# A nanobody against a RelE family toxin from Chitinophagaceae

Target toxin: MSYQVVFQSEAVIDTQTAFEWYEQQRSGLGYELIEEIEEALERLSRHPQHYSAPNQKYRKLRIKRFPYLIIFEIEDLKVIVIAVRRISQEPIH

Starting nanobody: EVQLVESGGGLVQAGESLRLSCAASGSFSSIYESGWYRQPPGKQREGVAAIIGRRITYYAESVKGRFAISKANAKNTVYLQMNSLRPEDTAVYYCKVRVRGRDYWGQGTQVTVSS

Computed backbone of the complex, before any changes:
């Protein structure tokens, strides 16, 4: 079974903002973020229920390599991405 | 410089389908974001659909489930498949791409849906 993954406008803006920030740090890094996000979306399209949020509508998935979460809901056969947000953690040297 | 050529517009009856194409040409290495906007008669231009990367997509609420955006990177072409068209979808449809922080717009293609 495969779910259709769609973004709400706020999540698109979040993604654009994150992309541009990483491109300012190093050219090409924003594209690497997009690749990791796309791999995460592939996992969501197959098995979105694997990501826990038992008492809330919103579920979370950590993006590999980057300190970001994909926040989403499941509605019928759709995964609705609500936000793409930075994990609030201090850097560790 | 990037140039965009839209095609696929026309006059159709309600319930029919159209596929819009936007071919990008010019000097560029990659397109970060592509999208479709429309301007209905007497209204402001509004976003319809966007795609970031290969498949990060956004749709306006009024077109969800009926429209699908996609792209063929090898052809530098962005598509908008419009199914179950309604009279309120009548508008000039514009393609937009973002390359290296700059937005580029097409000339627009007219889509008219009769009842």
């Amino acid at each position: 079974m495969s779910y259709q993954v769609v973004f709400q406008s706020e999540a698109v803006i979040d993604t654009q903002t994150a992309f541009e920030w990483y491109e300012q740090q190093r050219s090409g890094l924003g594209y690497e973020l997009i690749e990791e996000i796309e791999e995460a979306l592939e996992r969501l399209s197959r098995h979105p229920q694997h990501y826990s949020a038992p008492n809330q509508k919103y579920r979370k998935l950590r993006i590999k390599r980057f300190p970001y979460l994909i926040i989403f809901e499941i509605e019928d056969l759709k995964v609705i991405v609500i936000a793409v947000r930075r994990i609030s953690q201090e850097p560790i040297h | 410089e990037v140039q965009l050529v839209e095609s696929g517009g026309g006059l159709v009856q309600a319930g029919e389908s159209l596929r819009l194409s936007c071919a990008a040409s010019g000097s560029f290495s990659s397109i970060y974001e592509s999208g479709w906007y429309r301007q209905p008669p007497g209204k402001q231009r509004e976003g319809v659909a966007a795609i970031i990367g290969r498949r990060i997509t956004y749709y306006a609420e009024s077109v969800k489930g009926r429209f699908a955006i996609s792209k063929a990177n090898a052809k530098n072409t962005v598509y908008l498949q419009m199914n179950s068209l309604r009279p309120e979808d009548t508008a000039v449809y514009y393609c937009k791409v973002r390359v290296r922080g700059r937005d580029y717009w097409g000339q627009g293609t007219q889509v008219t849906v009769s009842s």

Both chains are numbered sequentially, without an antibody numbering scheme. All structures and binding effects here are computed, and none has been measured.

The site is a helical face of the toxin beside a strand edge. The target offers hydrophobic F7, V12, F19, Y31, I34 and L41, flanked by acidic E20, E38 and E42. The starting binder's CDR1 meets target Q16, F19, Y31 and I34, its CDR2 runs between the strand and the E38 helix, and its CDR3 reaches E20. Each round is compared with the parent sequence, the best design up to that point.

## Round 1: positions 53, 98 and 100

G to R at position 53, R to Q at 98 and R to A at 100 together give weaker predicted binding. In the parent, binder G53 grazes target I34 and E38, R98 forms a salt bridge with target E20, and R100 has no consistent partner. The variant cannot be placed reliably, so we cannot tell which change matters. All are dropped.

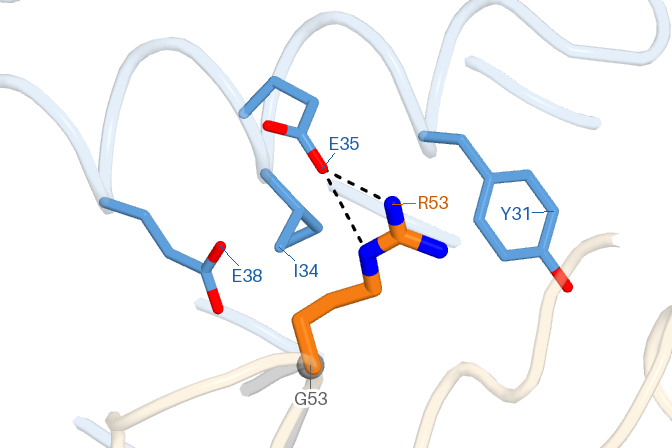
G to R at binder position 53 near target Y31, I34, E35 and E38, with the old side chain gray, the new one orange and the target blue. In every panel, a dashed line is a polar contact in that particular model; the description keeps to bonds found in a majority of the models.

## Round 2: position 57

T to L at position 57 scores far below the parent and is discarded. Binder T57 pairs backbone to backbone with target F7, and the variant has no dependable binding mode. Leucine could make the same bond, so I suspect that threonine's small, β-branched side chain better supports the extended backbone needed for pairing.

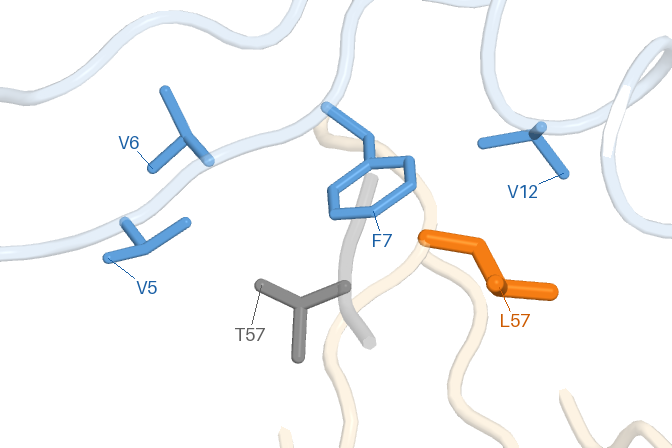
T to L at position 57, overlaid on the parent pose, with target V5, V6, F7 and V12.

## Round 3: positions 30 and 57

With S to N at position 30 and T to L at 57, the design underperforms in silico, and the parent stays. Binder S30 donates or accepts a hydrogen bond at target Y31, but the variant's placement is too uncertain to say whether asparagine does too. L57 is the likelier culprit, given its effect alone.

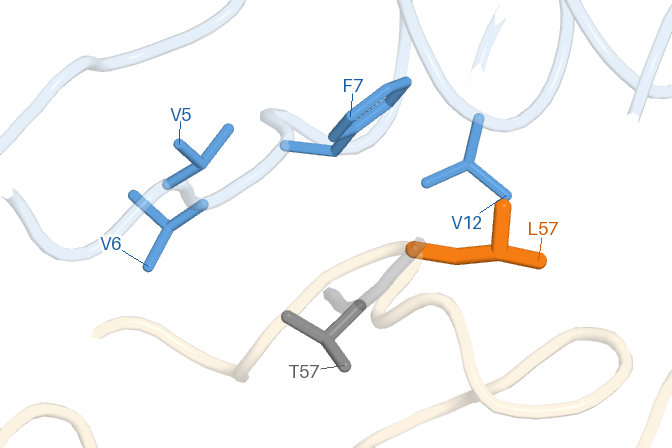
T to L at position 57 in this variant, laid onto the parent pose beside target V5, V6, F7 and V12.

## Round 4: positions 53, 58 and 101

The changes are G to R at position 53, Y to W at 58 and G to T at 101, and predicted affinity rises. Binder R53 lies against target Y31 and I34, which glycine has no side chain to cover. W58 keeps the tyrosine's contact with target V12 and adds a hydrogen bond to S9. T101 touches target E20, while unchanged binder R100 gains a salt bridge to E23 and a backbone hydrogen bond to Y31. The credit cannot be divided, and all three changes enter the parent sequence.

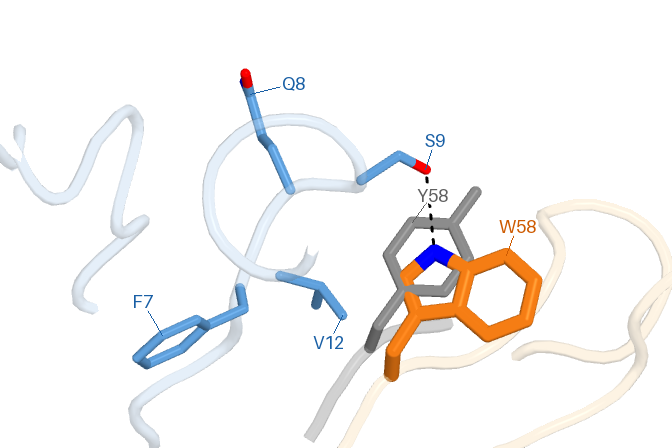
Y to W at position 58, with target F7, Q8, S9 and V12.

## Round 5: positions 30 and 99

For S to I at position 30 with V to I at 99, the predicted effect is negative. Binder S30 rests against target Y31 and hydrogen-bonds to it through the backbone, whereas I30 only brushes it. Position 99 loses its faint contact with that ring, and binder W58 loses its bond to target S9. The bulkier branched residues may seat the loops less well. Neither is kept.

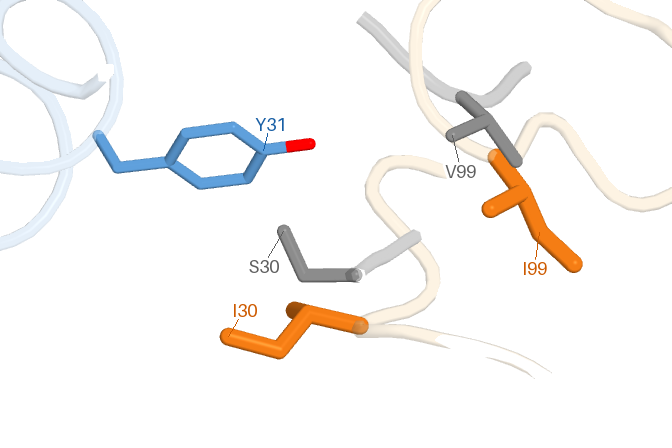
S to I at position 30 and V to I at 99, beside target Y31.

## Round 6: positions 31, 32 and 100

I to V at position 31, Y to F at 32 and R to I at 100 leave predicted binding about level. Binder position 31 stays marginal, and F32 retains target Q16, F19 and I34 but lets go of Y31. I100 gives up arginine's polar links to target E23, S27 and Y31. Binder I52 gains contact with target T15, though the contacts do not really explain why the losses cost so little. The parent is retained.

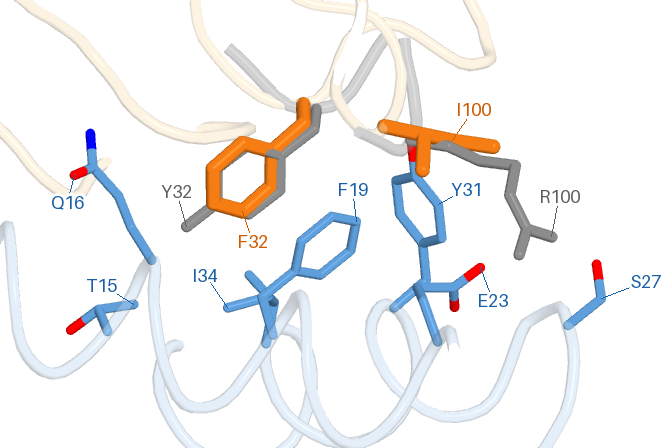
Y to F at position 32 and R to I at 100, with target Q16, F19, E23, S27, Y31 and I34.

## Round 7: position 55

R to G at position 55 makes predicted binding much weaker, and no convincing complex emerges. Binder R55 forms a salt bridge with target E42 and a backbone hydrogen bond to E38. Glycine removes a positive charge from this acidic patch and may also loosen the loop. Arginine stays.

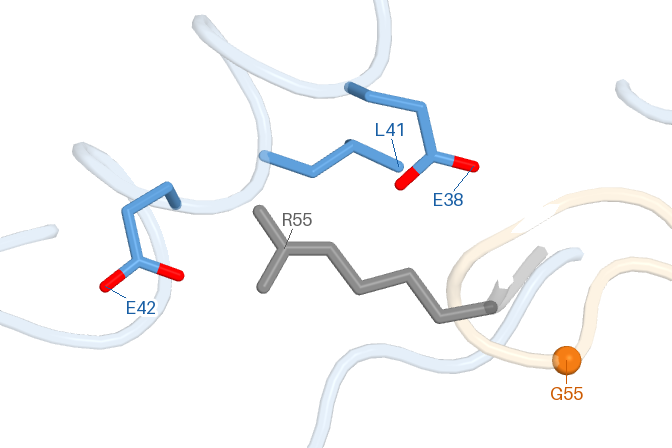
R to G at position 55, with target E38, L41 and E42.

## Round 8: position 30

S to D at position 30 outperforms the parent in silico and is carried forward. Binder D30 keeps the backbone bond to target Y31, although it no longer nestles against that residue. Elsewhere, binder T57 gains a hydrogen bond to the target V5 backbone and W58 reaches Q8, while R100 loses its bond to S27. The benefit may be indirect, since aspartate gains no contact itself.

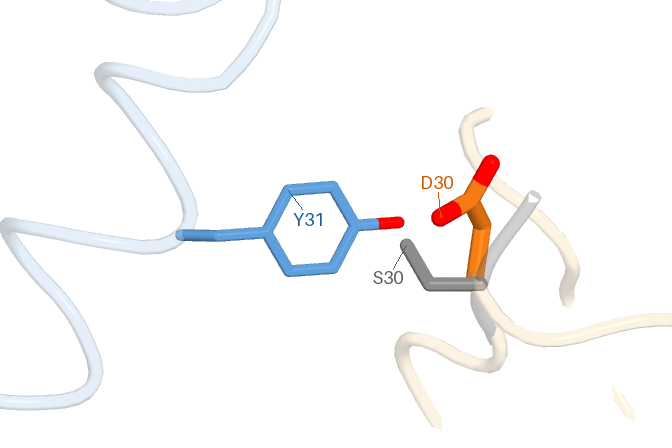
S to D at position 30, beside target Y31.

## Round 9: position 58

On changing W to L at position 58, predicted affinity falls sharply. Binder W58 covers target Q8 and V12 and hydrogen-bonds to S9. With leucine the whole binder shifts, placing L58 against target Q16 and F19, and binder D30 and Y32 lose their bonds to target Y31 and Q16. A broad ring with a hydrogen-bond donor probably helps fix the orientation. Tryptophan remains.

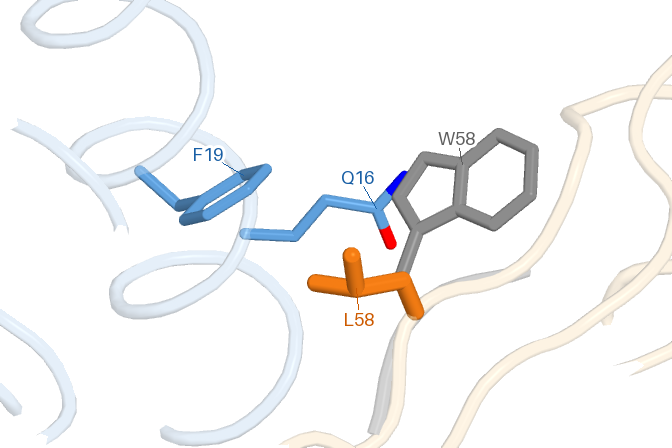
W to L at position 58, with the old binder laid onto the new pose, near target Q16 and F19.

## Round 10: positions 52 and 98

I to M at position 52 with R to Q at 98 scores well below the parent, by a large margin, and is set aside. Binder I52 lightly touches target V12, T15, I34 and E38, and R98 hydrogen-bonds to Q16. A longer, flexible methionine may fit poorly between the helices, but with two changes and no trustworthy pose, that is conjecture.

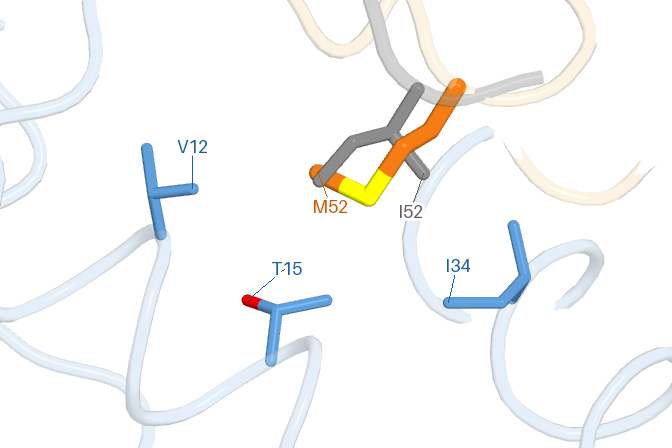
I to M at position 52, with target V12, T15 and I34.

## Round 11: positions 56 and 101

Combining I to Y at position 56 and T to R at 101 has a strongly negative predicted effect. Binder I56 sits against target F7, E38 and L41, while T101 just reaches E20. Tyrosine might bury its hydroxyl awkwardly, or arginine might disturb CDR3, but the variant's position is unresolved. Neither change is adopted.

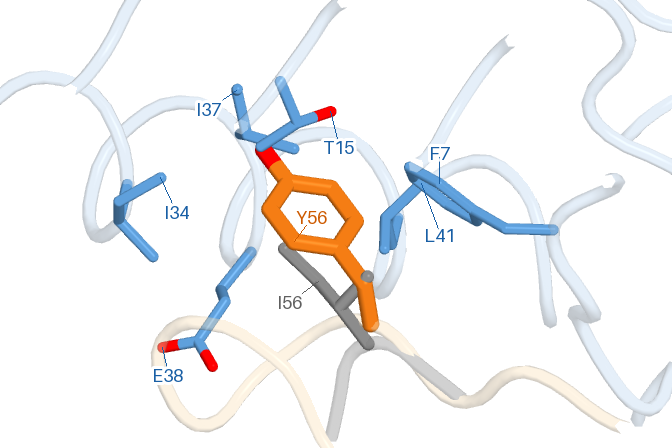
I to Y at position 56, overlaid on the parent pose, with target F7, T15, I34, I37, E38 and L41.

## Round 12: positions 30 and 53

With D to N at position 30 and R to Y at 53, predicted binding is stronger. Binder N30 preserves the backbone bond to target Y31 and restores close contact with it. Y53 covers target Y31 and I34 as arginine did, extends to E35 and E38, and hydrogen-bonds to E35. Its ring and hydroxyl seem suited to this boundary between greasy and acidic surface, although binder R54 loses its salt bridge to target E38. Both changes join the parent sequence.

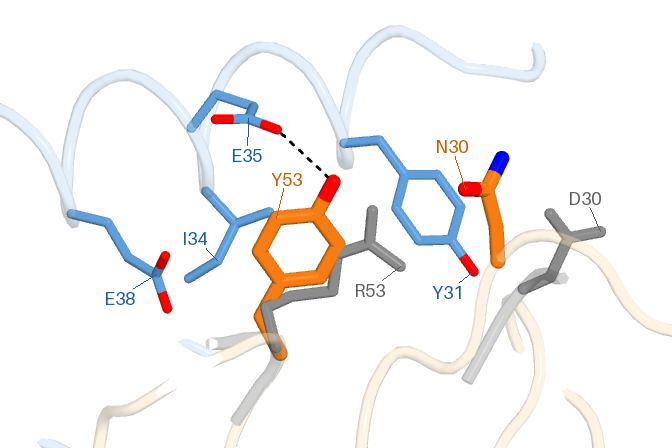
R to Y at position 53 and D to N at 30, with target Y31, I34, E35 and E38.

## Round 13: positions 56 and 98

I to W at position 56 plus R to Q at 98 scores above the parent, and both are carried forward. Binder W56 keeps target F7, E38 and L41, adds V5, I34 and I37, and hydrogen-bonds to E38, apparently filling a groove that isoleucine only partly occupies. Binder T57 now pairs with the target V5 backbone. Q98 keeps the hydrogen bond to target Q16 and trades the E20 salt bridge for another. Tryptophan is the plausible driver, though it is not tested alone.

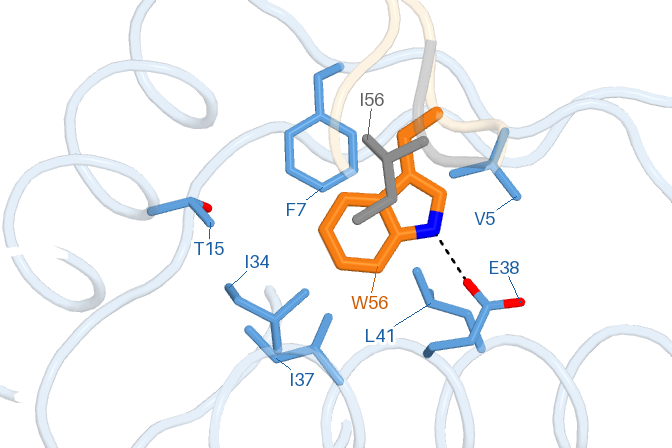
I to W at position 56, with target V5, F7, T15, I34, I37, E38 and L41.

## Round 14: position 52

I to N at position 52 underperforms badly in silico, leaving no well-defined complex. Binder I52 now rests against target F7 and V12. An amide there would probably shed water without finding a hydrogen-bond partner, so this looks like a place for a compact hydrophobe. Isoleucine is kept.

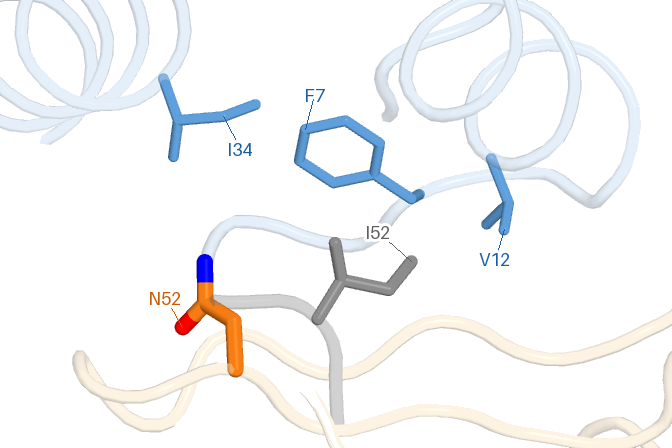
I to N at position 52, with target F7, V12 and I34.

## Round 15: positions 56 and 100

Predicted affinity after W to N at position 56 and R to Y at 100 is far lower, and the pose is uncertain. Asparagine is likely too small and polar for the target groove around F7 and L41. Tyrosine cannot reproduce binder R100's salt bridge to target E23. Either loss could contribute, and the parent stands.

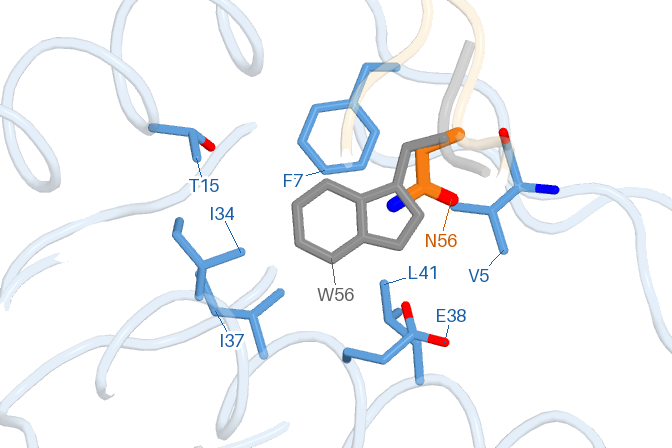
W to N at position 56, laid onto the parent pose, with target V5, F7, I34, I37, E38 and L41.

## Round 16: positions 100 and 101

R to L at position 100 with T to V at 101 gives much weaker predicted binding and no credible placement. The pair strips polar groups from binder residues facing target E23 and E20. Since isoleucine at 100 is tolerated in round 6, the cause may be valine or a greater reliance on arginine in this parent. Both changes are dropped.

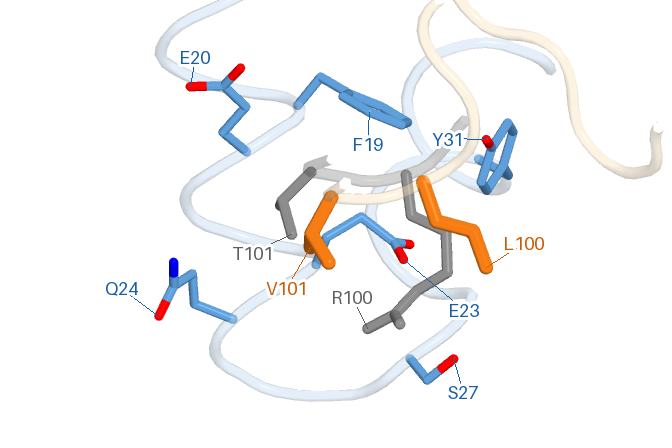
R to L at position 100 and T to V at 101, overlaid on the parent pose, with target F19, E20, E23, S27 and Y31.

## Round 17: positions 30 and 100

N to R at position 30 and R to D at 100 have a negative predicted effect, so the parent is unchanged. Binder R30 makes the same contacts with target Y31 as asparagine. D100 still hydrogen-bonds to that tyrosine but puts a negative charge beside target E23, replacing a salt bridge. Repulsion is the most likely explanation.

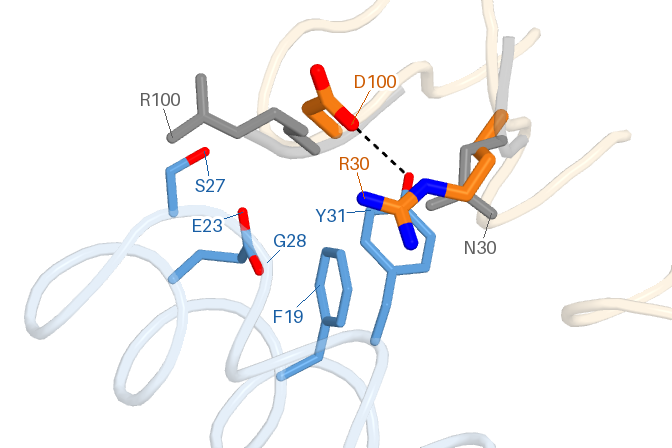
R to D at position 100 and N to R at 30, with target F19, E23, S27 and Y31.

## What this target wants from a binder

The best design comes from round 13. It scores far above the starting nanobody, and its interface is predicted with confidence.

Final nanobody: EVQLVESGGGLVQAGESLRLSCAASGSFSNIYESGWYRQPPGKQREGVAAIIYRRWTWYAESVKGRFAISKANAKNTVYLQMNSLRPEDTAVYYCKVQVRTRDYWGQGTQVTVSS

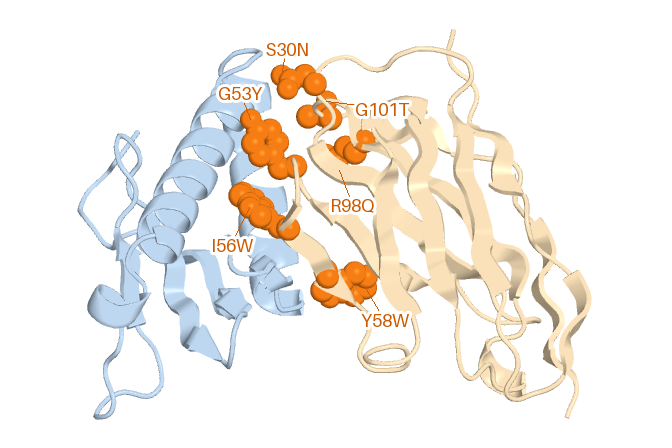
The final complex, with the target pale blue, the binder pale orange and side chains that differ from the start as orange spheres.

The predictions favor an interface carried by CDR2. Binder position 56 suits tryptophan, filling the groove lined by target V5, F7, I34, I37 and L41. Beside it, binder I52 supplies a compact hydrophobe, T57 pairs with the target strand, and W58 offers a broad ring and a donor to target S9. Binder Y53 spans target I34 and E35.

Around this core, the models prefer positive or polar groups facing the target's acids: binder R55 at E38 and E42, R54 at E35, R100 at E23, and Q98 and T101 at E20. In CDR1, an aromatic at 32 covers target F19 and I34, and a small polar residue at 30 keeps its backbone bonded to target Y31.

The clearest changes to avoid, each sharply weakening predicted binding alone, are asparagine at binder position 52, glycine at 55, and leucine at 57 or 58. Paired changes also argue, less firmly, against a small polar residue at 56 or an acid at 100.